# Reshaping a helical minibinder against archaeal Rpo11

A proline sits in a strand near the N-terminus of Rpo11, a subunit of archaeal DNA-directed RNA polymerase, and every helix of our 67-residue, three-helix minibinder reaches toward its ring. The structures and all judgments about binding here come from computation, not from experiment.

Target sequence: MPEMELRPISVTDNELEVEVIGENETILNPLKVRLLLDDDVELAEYIIEHPFLSNPKIFMRTRKGDATKALTRALKALQKEYKDFEKAFEDAVPTEQKE

Starting binder sequence: MDEETKELLKIAAKHMRRANKLINSDDIDIEAADKELDIFHAALKKAREKYPNGEVMDAYQEIAANN

A model of the two together, with the target as the first chain:
Amino acid sequence: MPEMELRPISVTDNELEVEVIGENETILNPLKVRLLLDDDVELAEYIIEHPFLSNPKIFMRTRKGDATKALTRALKALQKEYKDFEKAFEDAVPTEQKE
Amino acid sequence: MDEETKELLKIAAKHMRRANKLINSDDIDIEAADKELDIFHAALKKAREKYPNGEVMDAYQEIAANN
Repeated sequence: MPEMELRPISVTDNELEVEVIGENETILNPLKVRLLLDDDVELAEYIIEHPFLSNPKIFMRTRKGDATKALTRALKALQKEYKDFEKAFEDAVPTEQKE
Repeated sequence: MDEETKELLKIAAKHMRRANKLINSDDIDIEAADKELDIFHAALKKAREKYPNGEVMDAYQEIAANN
């Protein structure tokens, strides 16, 4: 899973705004997708105000339950997806010289 | 802001740092990071009982930057 650091900007029970620090924007859209798949998540968006001068921000709101728990569930799903992809790639390598 | 609340914000900052290390470790441990985020969230929630969220987050950012 790509490296990222989360810096909280605003935290309430049902809303979370975090700055994502790191140079890997490739995780933002998969994370948004996973958040939106969660029935408890009402909104999830990411904002890149200035690609060269600012870090992206993720904003999310839950209709039910704590926003931090919904974030953790999405992160677990992403981690599993990356692990499953790595395993499928390794298993698909045609010749593993087992003698 | 009273000293009890400042201590809660130091706790929140400490556990957010731990969560970030766990997310970025070679052996990524989201379950452990989830527990750190629970403590982080609970500390901020308690601070919001005494002070507005904007004030809490402003103080949190200063404390996190200094630790």

That proline is target Pro8, surrounded at the start by binder Met16, Phe40, Met57 and Tyr60. Its strand continues through Val11 into a loop bearing Asp13. Alongside runs a target helix presenting Thr68, Lys69, Thr72, Leu75, Lys76 and Gln79 to the binder's second helix and the loop before it.

## Variant 1: Y60E

With Y60E applied, predicted binding falls far below that of the starting design. Binder Tyr60, in helix 3, rests against target Pro8, whereas the glutamate variant cannot be placed reliably on the target. Aromatic rings make good partners for proline, and a charged carboxylate is probably a poor substitute on this nonpolar patch. The starting design remains the current lead.

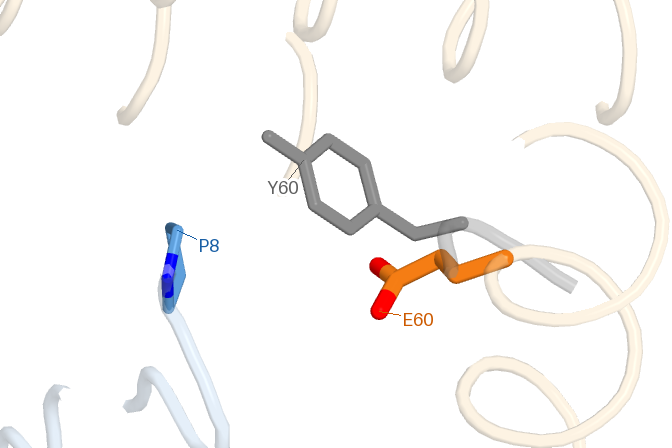
Y60E laid onto the earlier design's pose beside target Pro8, with the old side chain in gray, the new one in orange and the target in blue. These views use one predicted model apiece and draw its polar contacts as dashes; the discussion ignores those that don't recur across predictions.

## Variant 2: F40I/H41Y/N53Y

F40I/H41Y/N53Y seems to diminish predicted affinity sharply. In helix 2 of the current lead, Phe40 lies against target Pro8 and Val11, and His41 against target Asp66 and Thr68. Binder Asn53, in helix 3, hydrogen-bonds to target Ser10. The variant yields no trustworthy complex, so there are no new contacts to compare. Losing the phenyl ring is a plausible cause, but any of the swaps could contribute, and all are dropped.

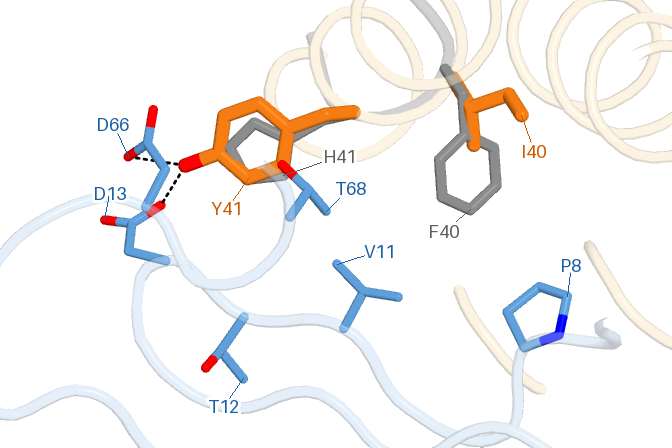
H41Y and F40I with target Pro8, Val11, Asp66 and Thr68.

## Variant 3: I30E

Introduced into the current lead, I30E produces a gain in predicted binding. Binder Ile30, early in helix 2, touches target Leu75, Lys76 and Gln79, while the glutamate lies against Thr72 and Arg73. An acid suits this basic target helix, although it forms no salt bridge in the model.

The interface also resettles. Binder Ile23 now meets target Leu6, and the backbone at binder Ser25 and Asp26 hydrogen-bonds to target Gln79. In exchange, binder Ile28 leaves target Met1, binder His41 leaves target Thr68, and binder Asp34 loses its salt bridge to target Lys69. The benefit may owe as much to this rearrangement as to the glutamate itself. I30E is carried forward.

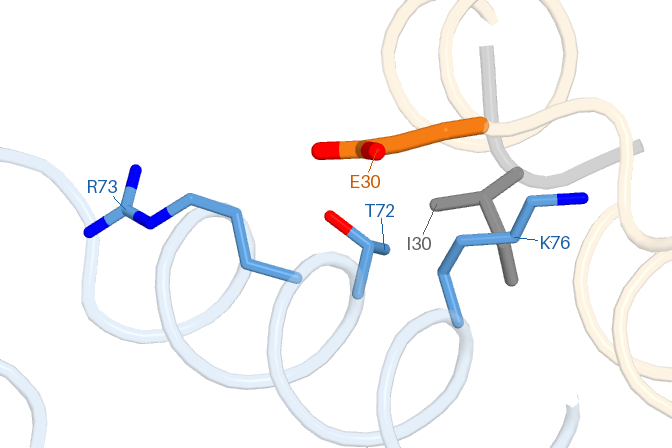
I30E, with the old binder laid onto the new pose, near target Thr72, Arg73 and Lys76.

## Variant 4: H41N

With H41N applied, binding is predicted to strengthen. In the current lead, binder His41 touches target Asp66 and hydrogen-bonds to the backbone of Thr12. Asparagine bonds to target Thr68 instead, and binder Asn53 regains its hydrogen bond to target Ser10. The smaller side chain may fit more comfortably between the target's loop and helix. H41N joins I30E in the current lead.

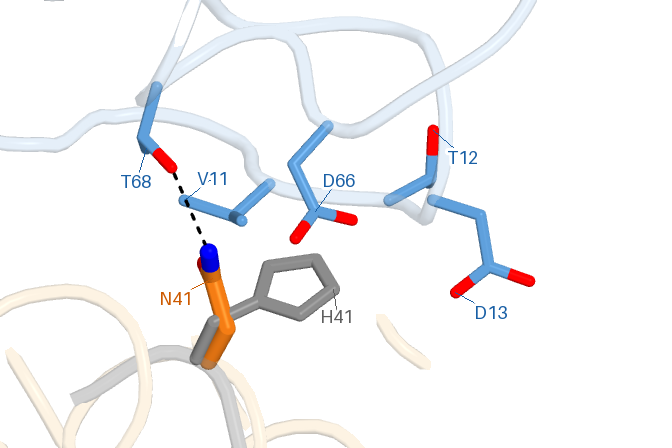
H41N among target Val11, Thr12, Asp13, Asp66 and Thr68.

## Variant 5: M16F/F40Y/K45H

M16F/F40Y/K45H appears to cost a great deal of modelled affinity. In binder helix 1, Phe16 covers target Leu6 and Pro8 just as methionine does. In helix 2, Tyr40 keeps target Pro8 but loses Val11, and His45 only grazes target Asp13, with which Lys45 forms a salt bridge. The bond from binder Asn53 to target Ser10 also goes. Poorer nonpolar packing and the missing charge pair could both matter, but their shares cannot be separated. The set is discarded.

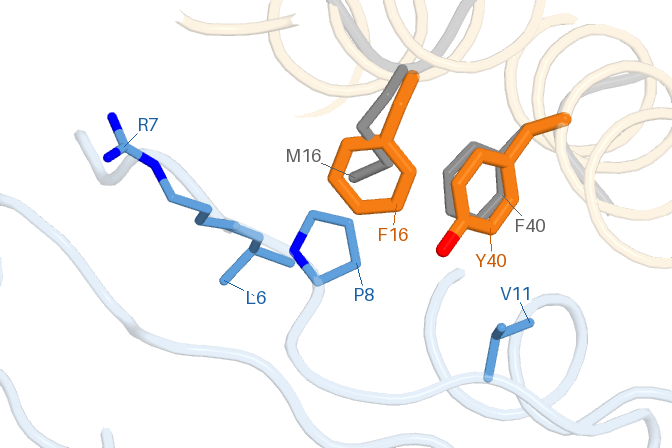
M16F and F40Y against target Leu6, Arg7, Pro8 and Val11.

## Variant 6: Q61R

Placed in the current lead, Q61R produces essentially no net change in computed binding. Binder Gln61, in helix 3, lies along target Arg7 and hydrogen-bonds to it and to the Pro8 backbone. Arginine gives these up for a bond to the backbone of target Ile9. This looks like an even trade along the strand, and the current lead keeps its glutamine.

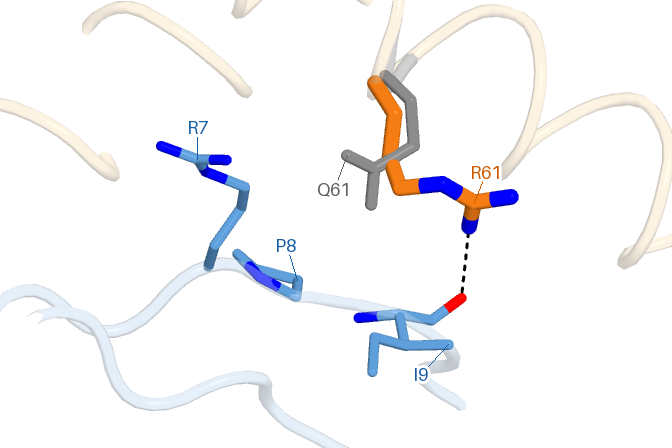
Q61R beside target Arg7, Pro8 and Ile9.

## Variant 7: D27Y

D27Y seems to leave predicted affinity intact. Asp27, in the loop between the binder's first two helices, forms salt bridges with target Lys76 and Lys83. Tyrosine leans on Lys76 and hydrogen-bonds to it, while binder Asp26 takes over the pairing with Lys83. Either the new contacts compensate or the original bridges are worth little. The swap is not kept.

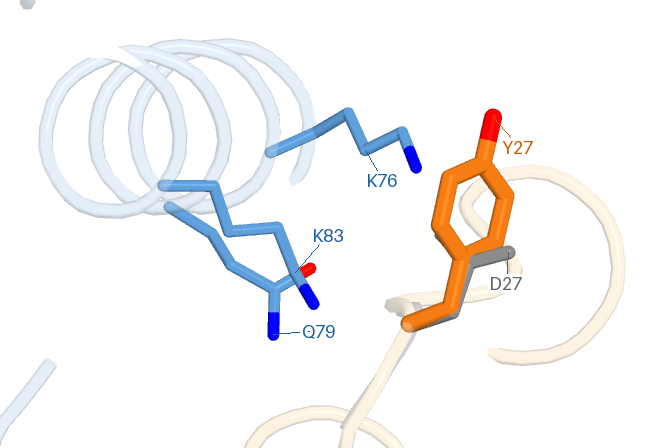
D27Y with target Lys76, Gln79 and Lys83.

## Variant 8: R48K

R48K appears to leave modelled affinity about where it is. Binder Arg48, late in helix 2, hydrogen-bonds to the backbone of target Val11 and pairs with Asp13. Lysine keeps only the backbone bond, and binder Asn53 and Met57 lose touch with target Ser10. These contacts seem dispensable, the salt bridge perhaps because binder Lys45 also pairs with Asp13. Arg48 stays.

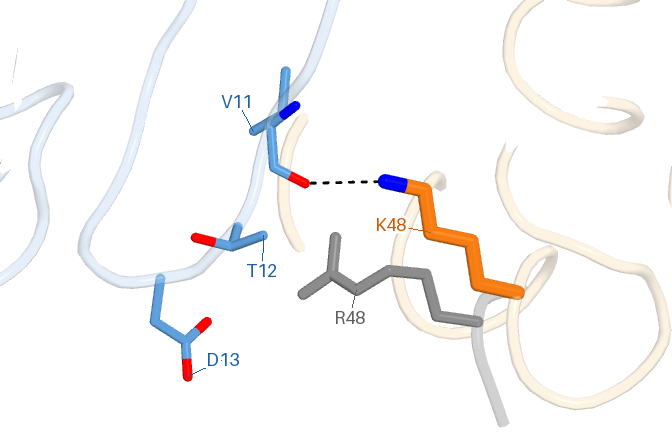
R48K next to target Val11, Thr12 and Asp13.

## Variant 9: D27S

Introduced into the current lead, D27S makes no real difference to predicted binding. Serine in this binder loop only brushes target Lys76, Gln79 and Lys83, and this time nothing replaces the aspartate's salt bridges. That suggests they add little, as is common for charge pairs competing with water. The current lead is unchanged.

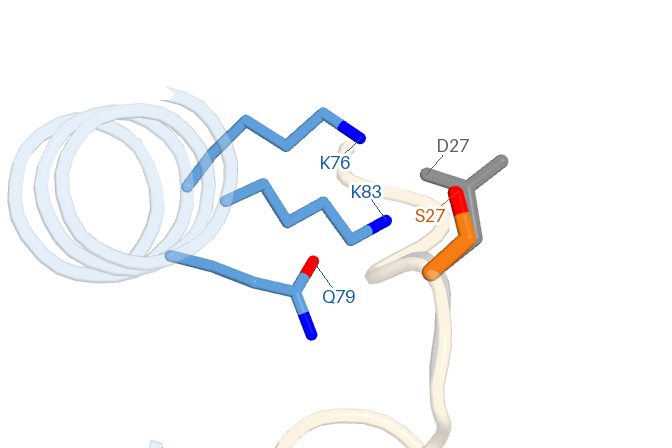
D27S facing target Lys76, Gln79 and Lys83.

## Variant 10: N41L

With N41L applied, binding is expected to hold steady. Binder Asn41 hydrogen-bonds to target Thr68, whereas leucine simply nestles against Asp66 and Thr68. Hydrogen bonds from binder Asn53 to target Ser10 and from binder Gln61 to target Arg7 also disappear. Since leucine does about as well, asparagine's advantage over histidine may lie more in size or shape than in its hydrogen bond. Asn41 is retained.

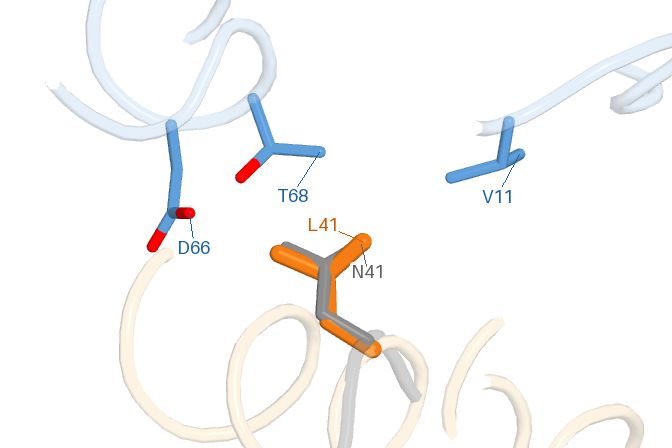
N41L near target Val11, Asp66 and Thr68.

## Variant 11: N24S/N41D/M57L

N24S/N41D/M57L seems to weaken computed affinity severely. At the end of binder helix 1, Ser24 preserves asparagine's bond to the target Met4 backbone but no longer touches Glu3. Binder Asp41 still bonds to target Thr68, though it brings a negative charge near Asp66. In binder helix 3, Met57 stretches across target Pro8, Ile9, Ser10 and Val11, while the shorter, branched leucine reaches only Ser10.

Binder Asn53 also loses its bond to target Ser10, and binder Gln61 its packing against target Arg7. Reduced strand coverage and charge repulsion are both reasonable suspects, though neither is isolated. None of the swaps is kept.

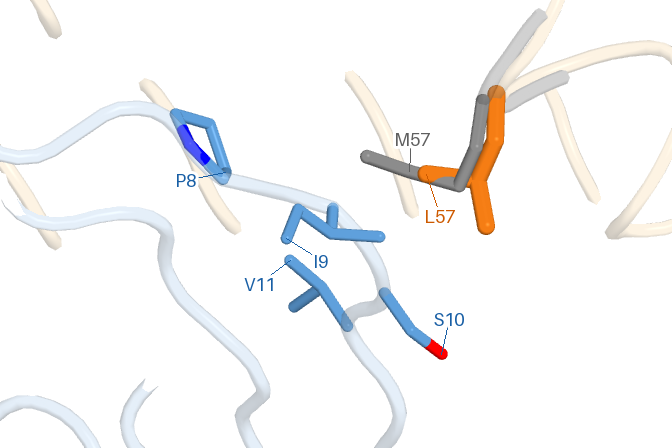
M57L over target Pro8, Ile9, Ser10 and Val11.

## Variant 12: A33E/F40W/M57P

Built into the current lead, A33E/F40W/M57P produces a large loss in predicted binding. Binder Ala33, in helix 2, scarcely reaches target Thr72, while binder Phe40 and Met57 both cover target Pro8 and Val11. The variant has no dependable bound arrangement to inspect. Proline could distort helix 3, tryptophan could crowd the strand, and glutamate could be awkward near Thr72. The current lead stands.

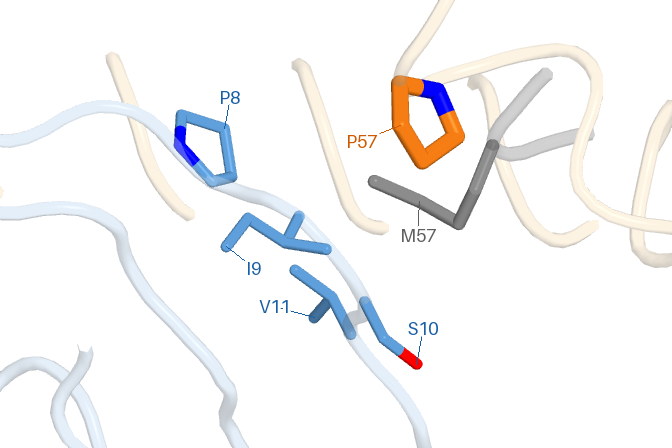
M57P alongside target Pro8, Ile9, Ser10 and Val11.

## Variant 13: M16H/A19L/Q61R

With M16H/A19L/Q61R applied, modelled binding is enhanced. Binder His16 keeps methionine's contacts with target Leu6 and Pro8. Also in helix 1, Leu19 just reaches target Thr72, where alanine has no lasting target contact. Binder Arg61 again exchanges target Arg7 and Pro8 for the Ile9 backbone. Elsewhere, binder Asp34 and Leu37 settle against target Lys69, as Asp34 loses its bond to target Thr72 and binder Glu30 leaves target Thr72 and Arg73.

Q61R alone is neutral, which points toward the helix 1 swaps or the combination, but the contacts offer no clear explanation. All three swaps enter the current lead.

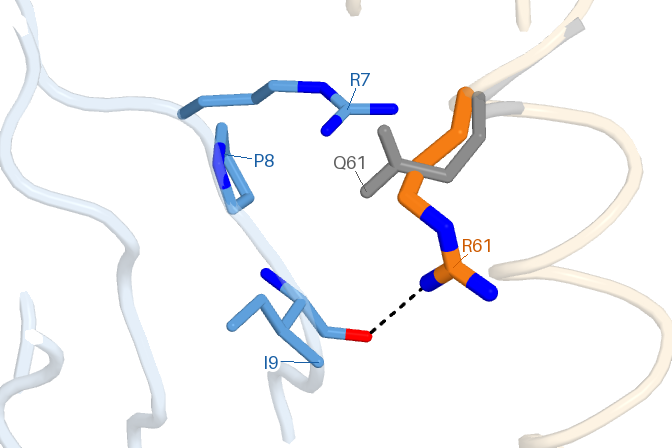
Q61R along target Arg7, Pro8 and Ile9.

## Variant 14: F40V

F40V appears to diminish predicted affinity greatly. Binder Phe40 spans target Pro8 and Val11, while valine makes no sustained contact with the target. Binder His16 also shifts from packing against target Leu6 to bonding with its backbone. This single swap isolates position 40, and the likely reading is that valine is too short to cover the nonpolar patch. It also makes that position a stronger suspect in the earlier sets containing isoleucine, tyrosine or tryptophan there. Phe40 stays.

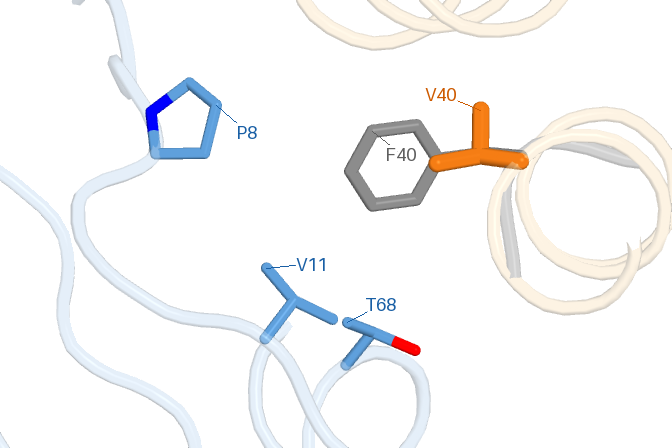
F40V with target Pro8, Val11 and Thr68.

## Variant 15: I23W

Introduced into the current lead, I23W produces a loss in computed binding. Binder Ile23, in helix 1, sits against target Leu6 and Leu75. Tryptophan keeps both, adds target Leu71 and hydrogen-bonds to Thr72. However, binder His16 comes away from target Leu6, and binder Arg48 from target Thr12. The bulky indole may gain its local contacts at the expense of the wider fit. The swap is dropped.

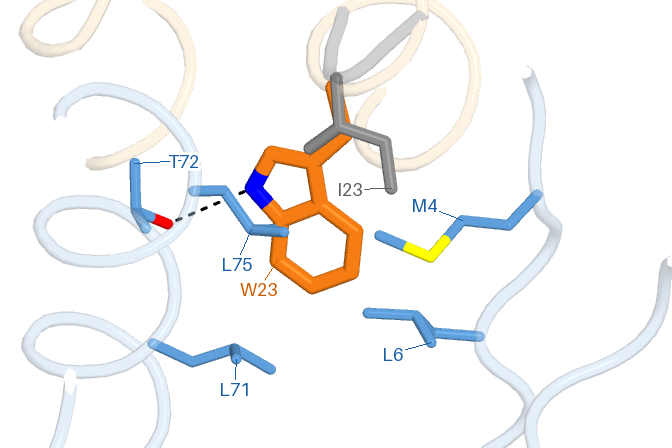
I23W among target Leu6, Leu71, Thr72 and Leu75.

## Variant 16: D27A/L37Y/K45G

With D27A/L37Y/K45G applied, binding is predicted to weaken. Binder Ala27 gives up the salt bridges to target Lys76 and Lys83, and binder Gly45 the one to target Asp13. In helix 2, Tyr37 keeps leucine's contacts with target Thr68 and Lys69 and adds Asp66.

Binder Glu30 returns to target Thr72 and Arg73, and binder Arg61 pairs with target Glu19. Against that, hydrogen bonds from the binder's Ile28 backbone to target Lys76 and from binder Asn41 to target Thr68 vanish, and binder Leu44 leaves target Val11. Given the earlier tolerance at position 27, a crowding tyrosine or an uncharged, helix-loosening glycine seems the likelier cause, but neither is tested alone. The set is not kept.

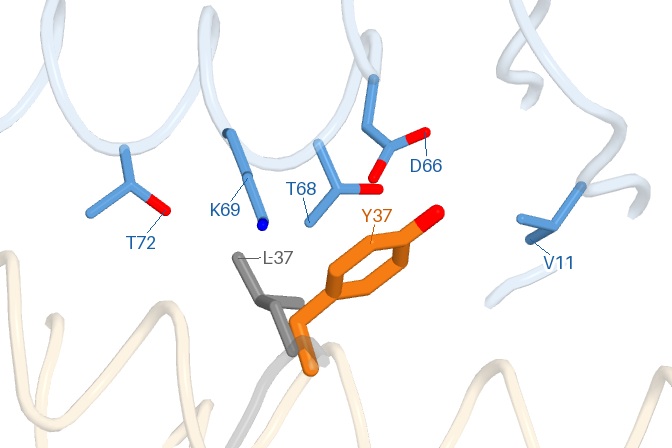
L37Y beside target Asp66, Thr68, Lys69 and Thr72.

## The final design: M16H/A19L/I30E/H41N/Q61R

The best design overall is variant 13, which includes the earlier I30E and H41N. It is predicted to bind far better than the starting design, and its interface is modelled with confidence.

Final binder sequence: MDEETKELLKIAAKHHRRLNKLINSDDIDEEAADKELDIFNAALKKAREKYPNGEVMDAYREIAANN

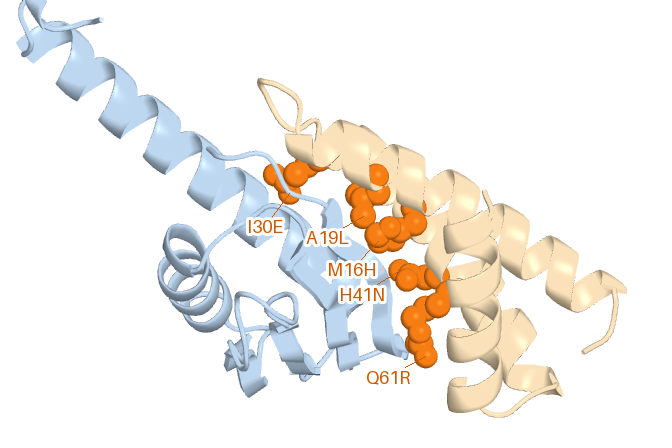
The whole final complex, with the target in pale blue, the binder in pale orange and the side chains that differ from the start as orange spheres.

## What Rpo11 wants from a binder

The predictions favor close, largely nonpolar cover over target Pro8 and Val11. The evidence is clearest for the aromatic rings of binder Phe40 and Tyr60, where single swaps bring large losses. The long, flexible binder Met57 probably helps, though it is changed only alongside other positions. Binder His16 completes the cover around the proline, and binder position 23 prefers isoleucine to tryptophan between target Leu6 and Leu75.

Around that core, the models favor glutamate over isoleucine at binder position 30 and a modest, neutral side chain, asparagine or leucine, at 41. The final binder also hydrogen-bonds to the target backbone through Asn20, Asn24, Arg48 and Arg61, and offers positive charge to target Asp13. Both variants that remove binder Lys45 fare worse, although each carries other swaps. Binder position 27 is permissive, 48 accepts lysine, and 61 takes glutamine or arginine.

The predictions argue against shrinking binder Phe40, putting an acid at 60 or adding a bulky ring at 23. Less certainly, they disfavor other aromatics at 40, an acid at 41, leucine at 57, and proline or glycine within the contacting helices.